# Fitting a minibinder to a DUF6538 domain

The surface this binder covers is a stretch of helix and a neighboring loop near the N-terminus of a DUF6538 domain-containing protein from Sphingomonadaceae. The binder, 78 residues long, lays its β-strands across it. All structures and effects on binding described here are computed estimates, untested by experiment.

Target sequence: MLKMRLMTHVRRSSDGGFEVRIVVPPDLQSTVGKANLTKRLGRLSMLEANRRAAPVICHFQRVLEQARAGCDDVGPPAQTALPMSRGQT

Starting binder: MRVMIFLVDANGEVREYPVEVDSIKDVIKTKIFLKIMERYKGGKATIINPSDYGFTVRIITPKGTVYIFVQVYEDDDN

Modelled complex:
């Protein structure tokens, strides 16, 4: 039996699957519009969860980096609602 | 122990490199890890969340941020 550990930011979700979850720093929450960035990975093996999580973690970190760069920029409200977390993979 | 290196480059491409080492800290001595670090040697590297079972390297480069995720995925000693 393979002994696996989940990467940082990867956790079991309440529905029995896995998810990536990153806490948004308080000073960026108004810019990001959320207190946490999350993405469900589904019901996978731990290895596959870690494999799928790597690009998601990277994407979320880039979202935070962009929010930090634009926190002084009151650009147009993004009426995009939420295509941002799913449409980029 | 068997350890997976997940490299996510600035373009978002994921590469996987399995390695076998005696402990997680020995991963930084492997040829593949050193090759990755040499490729991005101009970047600012930070180690995130180190543990006995994994760590992450964030490399901030002028062309974008690169991530190296290191994680044990098979350990017969435990």
């Amino acid at each position: 039996m393979l002994k696996m550990r989940l990467m940082t930011h990867v956790r079991r979700s309440s529905d029995g699957g896995f998810e990536v979850r990153i806490v948004v720093p308080p000073d960026l929450q108004s810019t990001v519009g959320k207190a946490n960035l999350t993405k469900r990975l589904g019901r996978l093996s731990m290895l596959e969860a870690n494999r799928r999580a790597a690009p998601v973690i990277c994407h979320f970190q880039r979202v935070l980096e962009q929010a930090r760069a634009g926190c002084d920029d009151v650009g147009p409200p993004a009426q995009t609602a939420l295509p941002m977390s799913r449409g980029q993979t | 122990m068997r350890v997976m290196i997940f490299l996510v480059d600035a373009n978002g491409e994921v590469r996987e490199y399995p390695v076998e080492v005696d402990s997680i800290k020995d991963v930084i001595k492997t040829k593949i890890f050193l090759k990755i670090m040499e490729r991005y040697k101009g970047g600012k590297a930070t180690i995130i969340n180190p543990s006995d079972y994994g760590f992450t390297v964030r490399i901030i480069t002028p062309k974008g941020t690169v991530y190296i995720f290191v994680q044990v995925y098979e350990d017969d000693d435990n």

Each trial mutates the template, meaning the best binder so far, and is compared with it.

## The strands against the target helix

Binder Glu16 forms a salt bridge with target Arg51, while binder Val72 only grazes target Arg5. Suppose someone swaps in E16W and V72S. Is that an upgrade for predicted binding? No, a downgrade, and the model cannot place the variant reliably. Tryptophan cannot supply the charge that pairs with arginine, a plausible cause, though V72S may share the blame.

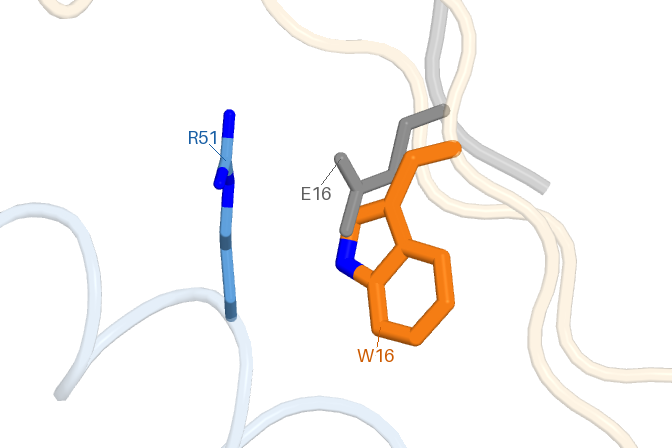
E16W beside target Arg51, with the old side chain gray, the new one orange and the target blue. Here and below, any dashes link polar atoms that lie close in one sampled model; some don't hold up in repeat predictions, and the text doesn't count them.

Binder Tyr73 rests against target Met4 and Leu47. Would Y73F change how the binder is predicted to bind? No, essentially not, so the template stays. Phe73 loses Met4 but keeps Leu47, suggesting that the ring does the work and the hydroxyl is dispensable.

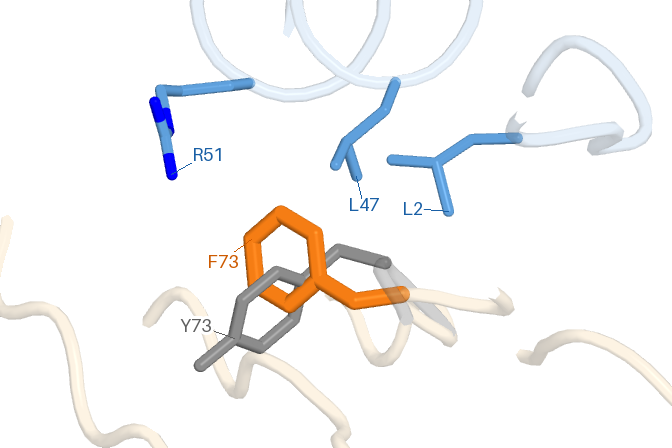
Y73F with target Leu2, Leu47 and Arg51, the old binder overlaid on the new pose.

Binder Val8 sits against target Ala54 and Cys58. Does V8M make the modeled association less stable? Yes, it becomes less stable, and no dependable pose emerges. Methionine is also hydrophobic, but probably too long for a spot so close to the helix.

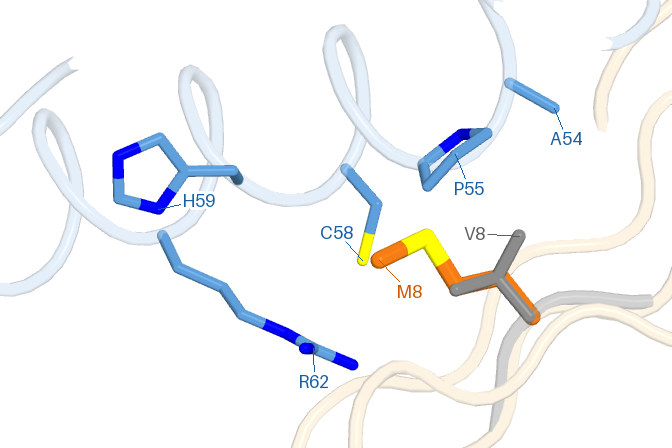
V8M overlaid on the earlier design's pose, with target Ala54, Pro55, Cys58, His59 and Arg62.

Binder Tyr67 lies against target Cys58 and Gln61, and binder Glu16 pairs with target Arg51. Suppose we shorten both with E16D and Y67N. Is that a predicted upgrade? Yes, and this variant becomes the template.

Asp16 keeps the salt bridge, and Asn67 touches only Cys58. Binder Val8 gains target Pro55 and binder Val14 gains target Arg51, while binder Thr65 loses a backbone hydrogen bond to target Arg62. Smaller side chains may let the sheet settle closer to the helix, but neither mutation can be credited alone.

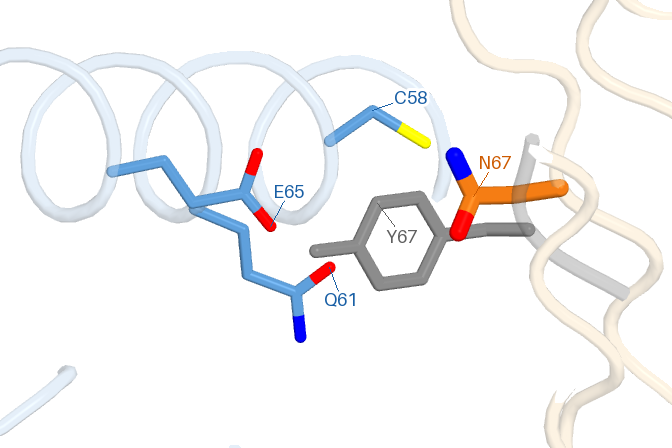
Y67N with target Cys58, Gln61 and Glu65.

## The tail, the center and the outer surface

In the binder's tail, Asp76 brushes target Met1 and Leu2, and Asp77 brushes Met1. Would D76E with D77P make any difference to computed binding? Essentially none, and neither is kept. Glu76 hydrogen-bonds to the Met1 backbone, while Pro77 makes no lasting contact. A bond between two probably mobile chain ends may be worth little.

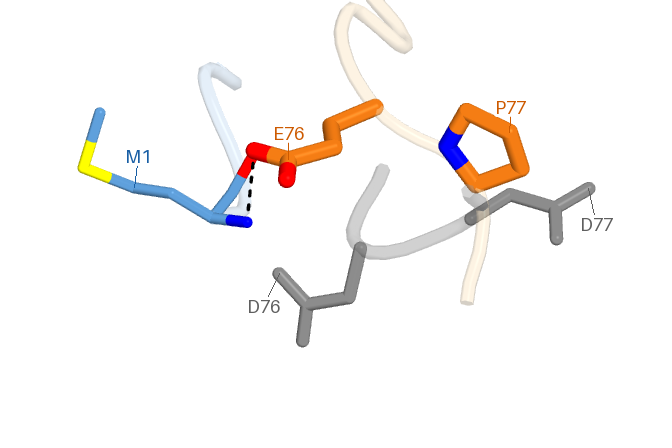
D76E and D77P near target Met1, the old binder overlaid on the new pose.

Binder Phe69 covers target Met7, Ala54, Ile57 and Cys58, whereas binder Asp77 just reaches target Met1. Does F69L with D77P destabilize the predicted association? Yes, severely, leaving no trustworthy pose. D77P was tolerated in the previous trial, so suspicion falls on Leu69, which probably cannot fill this hydrophobic patch as a broad ring does.

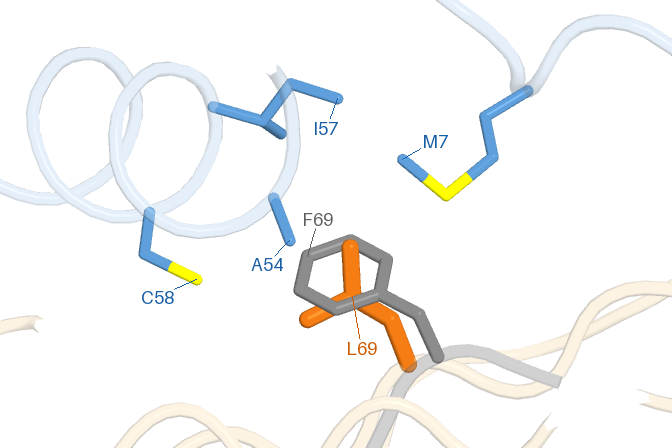
F69L with target Met7, Ala54, Ile57 and Cys58.

Binder Lys41, in a loop, has no persistent contact with the target. Would swapping in K41R upgrade predicted binding? No, it is more of a wash, and the template stands. Arg41 keeps the same charge and also stays off the target.

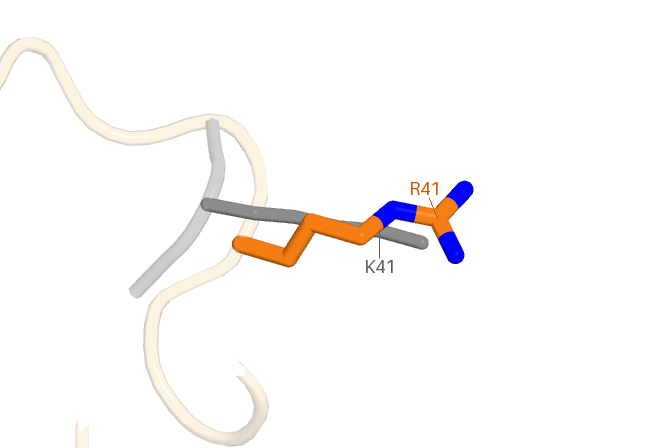
K41R, with no target residue close enough to show.

Binder Gln71 hydrogen-bonds to the backbone of target Arg5 and touches target Met7, while binder Asp75 skims target Leu2. Would Q71L with D75K leave the binder holding on any differently in the model? No, about the same, so the template is unchanged.

Leu71 trades the hydrogen bond for packing against target Met4, Met7 and Asn50, and Lys75 makes no stable contact. Binder Glu74 picks up target Lys3, while binder Phe6 loses Met7. The gains and losses may simply cancel.

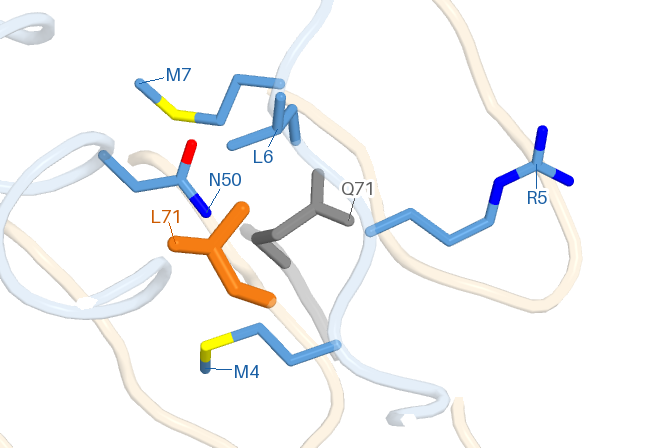
Q71L with target Met4, Arg5, Leu6, Met7 and Asn50.

Binder Val8 now nestles among target Ala54, Pro55 and Cys58, and binder Asp77 still skims target Met1. Does V8I with D77K make the computed association less stable? Yes, much less, and the pose becomes uncertain. Isoleucine adds just one carbon, but the earlier methionine result also hints at limited room. A contribution from Lys77 cannot be excluded.

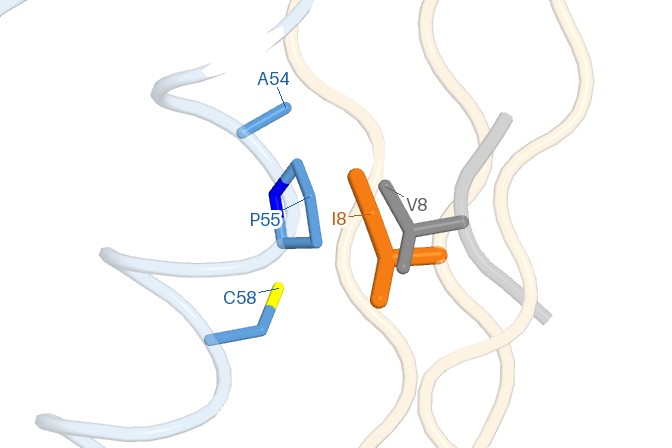
V8I with target Ala54, Pro55 and Cys58.

Lys35, on the binder's second helix, makes no regular contact with the target. Suppose it is replaced through K35R. Is an upgrade expected? No, another wash, and it is not kept. Arg35 also stays clear, and a new contact between binder Glu74 and target Met4 brings no evident benefit.

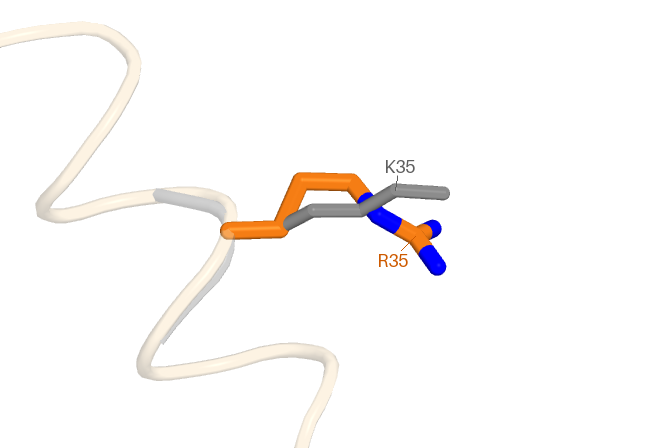
K35R, the old binder overlaid on the new pose, with no target residue in range.

Binder Asn67 leans on target Cys58, and binder Asp75 lightly touches target Leu2. Would N67S with D75N alter predicted binding? Essentially no, so the template remains. Ser67 only grazes Cys58 and Asn75 has no lasting partner. Position 67 seems to accept small polar residues without needing asparagine in particular.

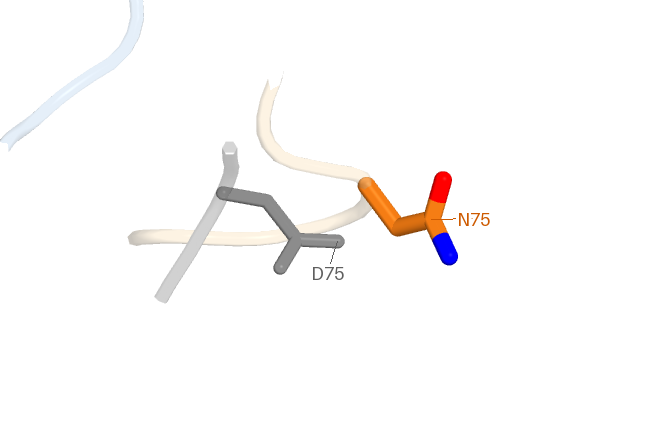
D75N, the old binder overlaid on the new pose, with no target residue nearby.

Binder Arg2, on the first strand, has no consistent target contact, while binder Val8 meets target Ala54, Pro55 and Cys58. Does R2G with V8I lower the modeled stability of the complex? Yes, greatly, and no reliable pose is found. Glycine could loosen the strand, but V8I has now accompanied a large decline with different partners, which strengthens the case for crowding at position 8.

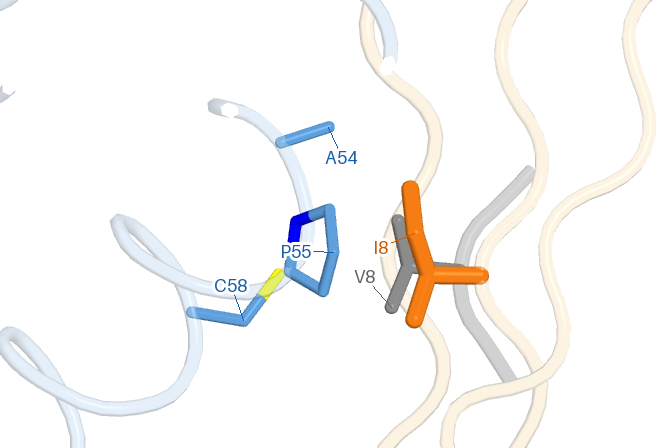
V8I against target Ala54, Pro55 and Cys58.

## The rim and nearby loops

Binder Thr56, on the fourth strand, holds no contact with the target. Suppose someone lengthens it with T56Q. Is that an upgrade in the predictions? Yes, and it joins the template. Gln56 hydrogen-bonds to target Gln61. The longer side chain apparently spans a gap that threonine cannot, letting the amides pair.

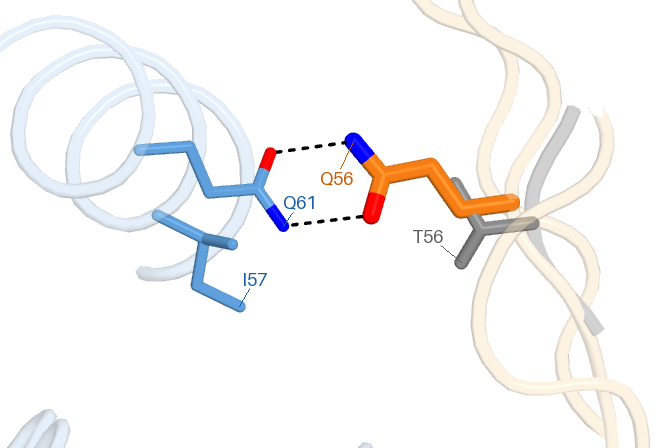
T56Q with target Ile57 and Gln61.

Binder Pro50 lies in a loop, without a regular target partner. Would P50I make the binder bind any differently? Yes, more strongly by prediction, and it is carried forward. Ile50 has no lasting target contact either, so contacts do not explain the gain. Removing proline's backbone constraint may help the loop adjust.

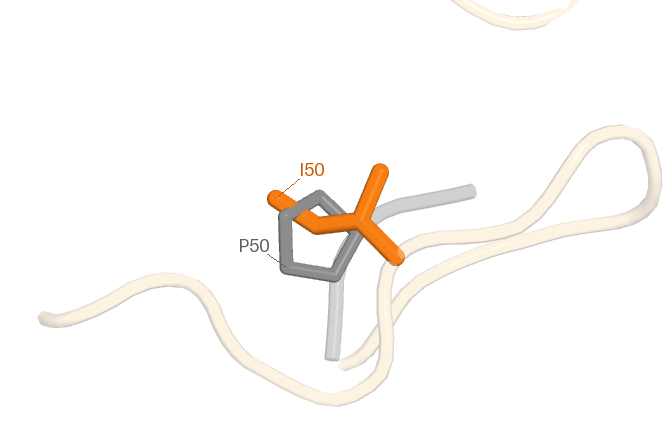
P50I, with no target residue close enough to draw.

Binder Lys44, on the third strand, does not steadily engage the target. Does K44R make the predicted association less stable? No, stability is about the same, and the template is retained. Arg44 remains off the interface, where exchanging one positive residue for another would be expected to matter little.

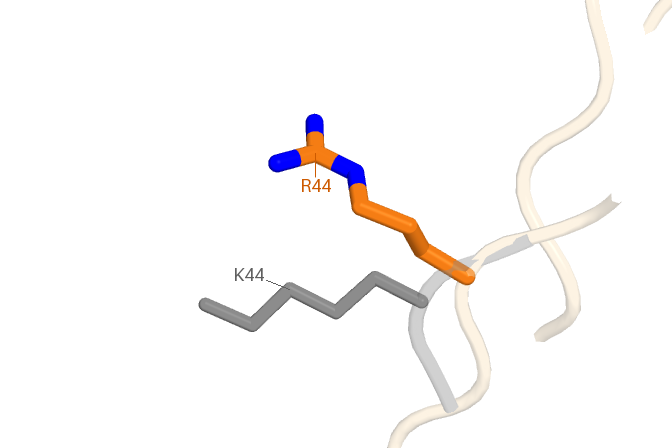
K44R, with no target residue within range.

## Around the target's N-terminal loop

Binder Phe6 contacts target Met7, Asn50 and Arg51. Binder Gln71 touches target Arg5 and Met7 and hydrogen-bonds to the Arg5 backbone. Suppose both become tyrosine, through F6Y and Q71Y. Is that a predicted upgrade? No, a large downgrade.

Tyr6 keeps the same partners. Tyr71 lies against target Arg5, Leu6 and Met7, bonding instead to the Leu6 backbone, and binder Met4 loses target Leu47. These contacts hardly explain so large a drop. Added bulk or a poorly accommodated hydroxyl could be responsible, at either position.

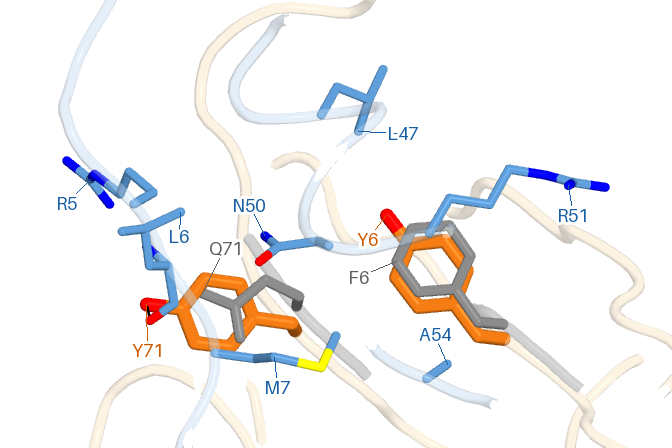
F6Y and Q71Y with target Arg5, Leu6, Met7, Leu47, Asn50, Arg51 and Ala54.

Binder Phe69 bridges the target's loop at Met7 and its helix at Ala54, Ile57 and Cys58. Would F69P change computed binding? Yes, it is far weaker, with no credible pose. Proline removes the aromatic ring and probably disrupts the strand too. Like the leucine variant, it points to a need for a large hydrophobic face here.

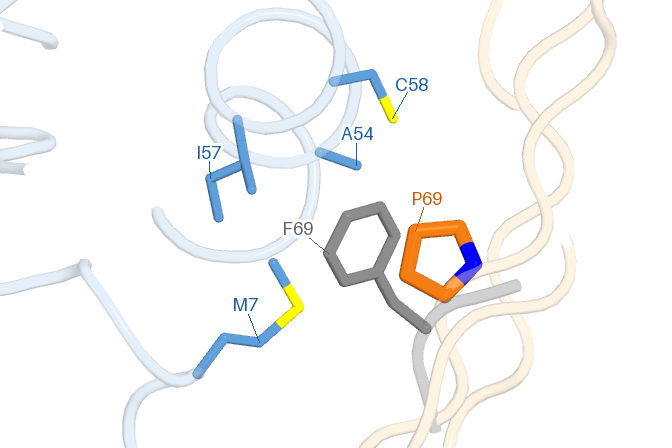
F69P with target Met7, Ala54, Ile57 and Cys58.

Binder Val72 makes glancing contact with target Lys3, Met4 and Arg5. Does V72L destabilize the modeled association? Yes, it becomes less stable, so valine stays. Leu72 brushes the same residues, leaving the contacts uninformative. Valine's β-branched shape may suit the strand better, which would also fit the earlier variant containing V72S.

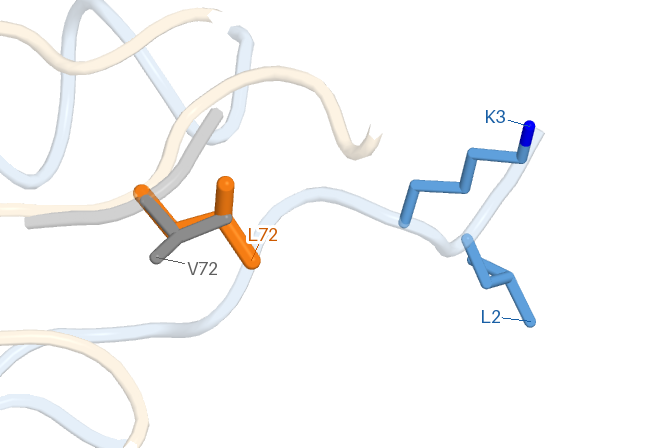
V72L near target Leu2 and Lys3.

Binder Tyr53 rests on target Arg5, and binder Glu74 skims target Leu2, Lys3 and Met4. Suppose we introduce Y53L and E74R. Is that an upgrade for expected binding? Yes, and this becomes the template. Neither Leu53 nor Arg74 keeps a steady target contact, so the gain has no evident explanation and cannot be assigned to either mutation.

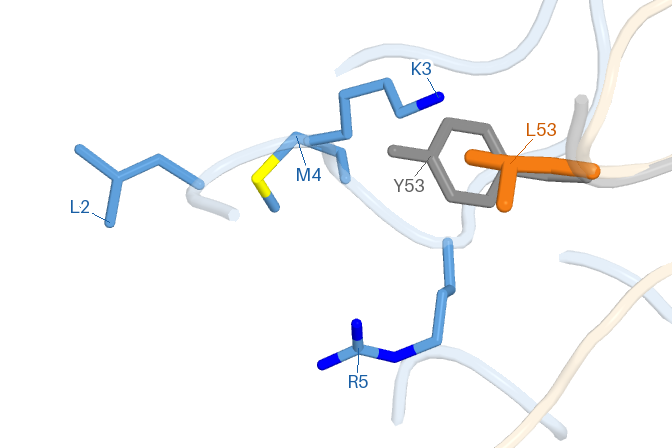
Y53L with target Leu2, Lys3, Met4 and Arg5.

## What this surface asks of a binder

The best design overall carries E16D, P50I, Y53L, T56Q, Y67N and E74R. It is predicted to bind far better than the starting binder, with a confidently modeled interface.

Final binder: MRVMIFLVDANGEVRDYPVEVDSIKDVIKTKIFLKIMERYKGGKATIINISDLGFQVRIITPKGTVNIFVQVYRDDDN

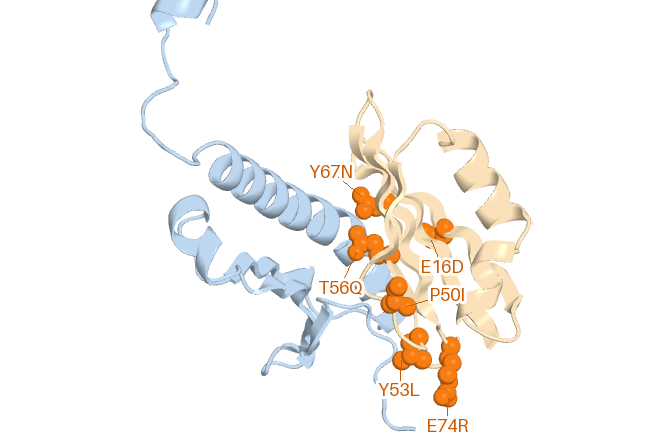
The final complex, with the target pale blue, the binder pale orange and side chains that differ from the start as orange spheres.

The predictions favor a closely fitted hydrophobic center. Binder Phe69 spreads over target Met7, Ala54, Ile57 and Cys58, binder Phe6 lies against target Met7, Asn50 and Arg51, and compact binder Val8 meets target Ala54, Pro55 and Cys58. On one flank, binder Met4 and an aromatic ring at position 73 cover target Leu47.

Around this center, the models favor an acidic residue at binder position 16 for target Arg51, which binder Val14 also contacts, and glutamine at 56 to reach target Gln61. A small polar residue suits position 67, and glutamine or leucine serves at 71. In the final model, binder Arg58 also pairs with target Glu65 and binder Asn49 hydrogen-bonds to target His9, though no trial probes either.

The predictions argue against enlarging binder Val8, removing the ring of Phe69, replacing Val72 or placing tyrosines at both 6 and 71. They offer little reward for adjusting the binder's last few residues or swapping lysine for arginine away from the target.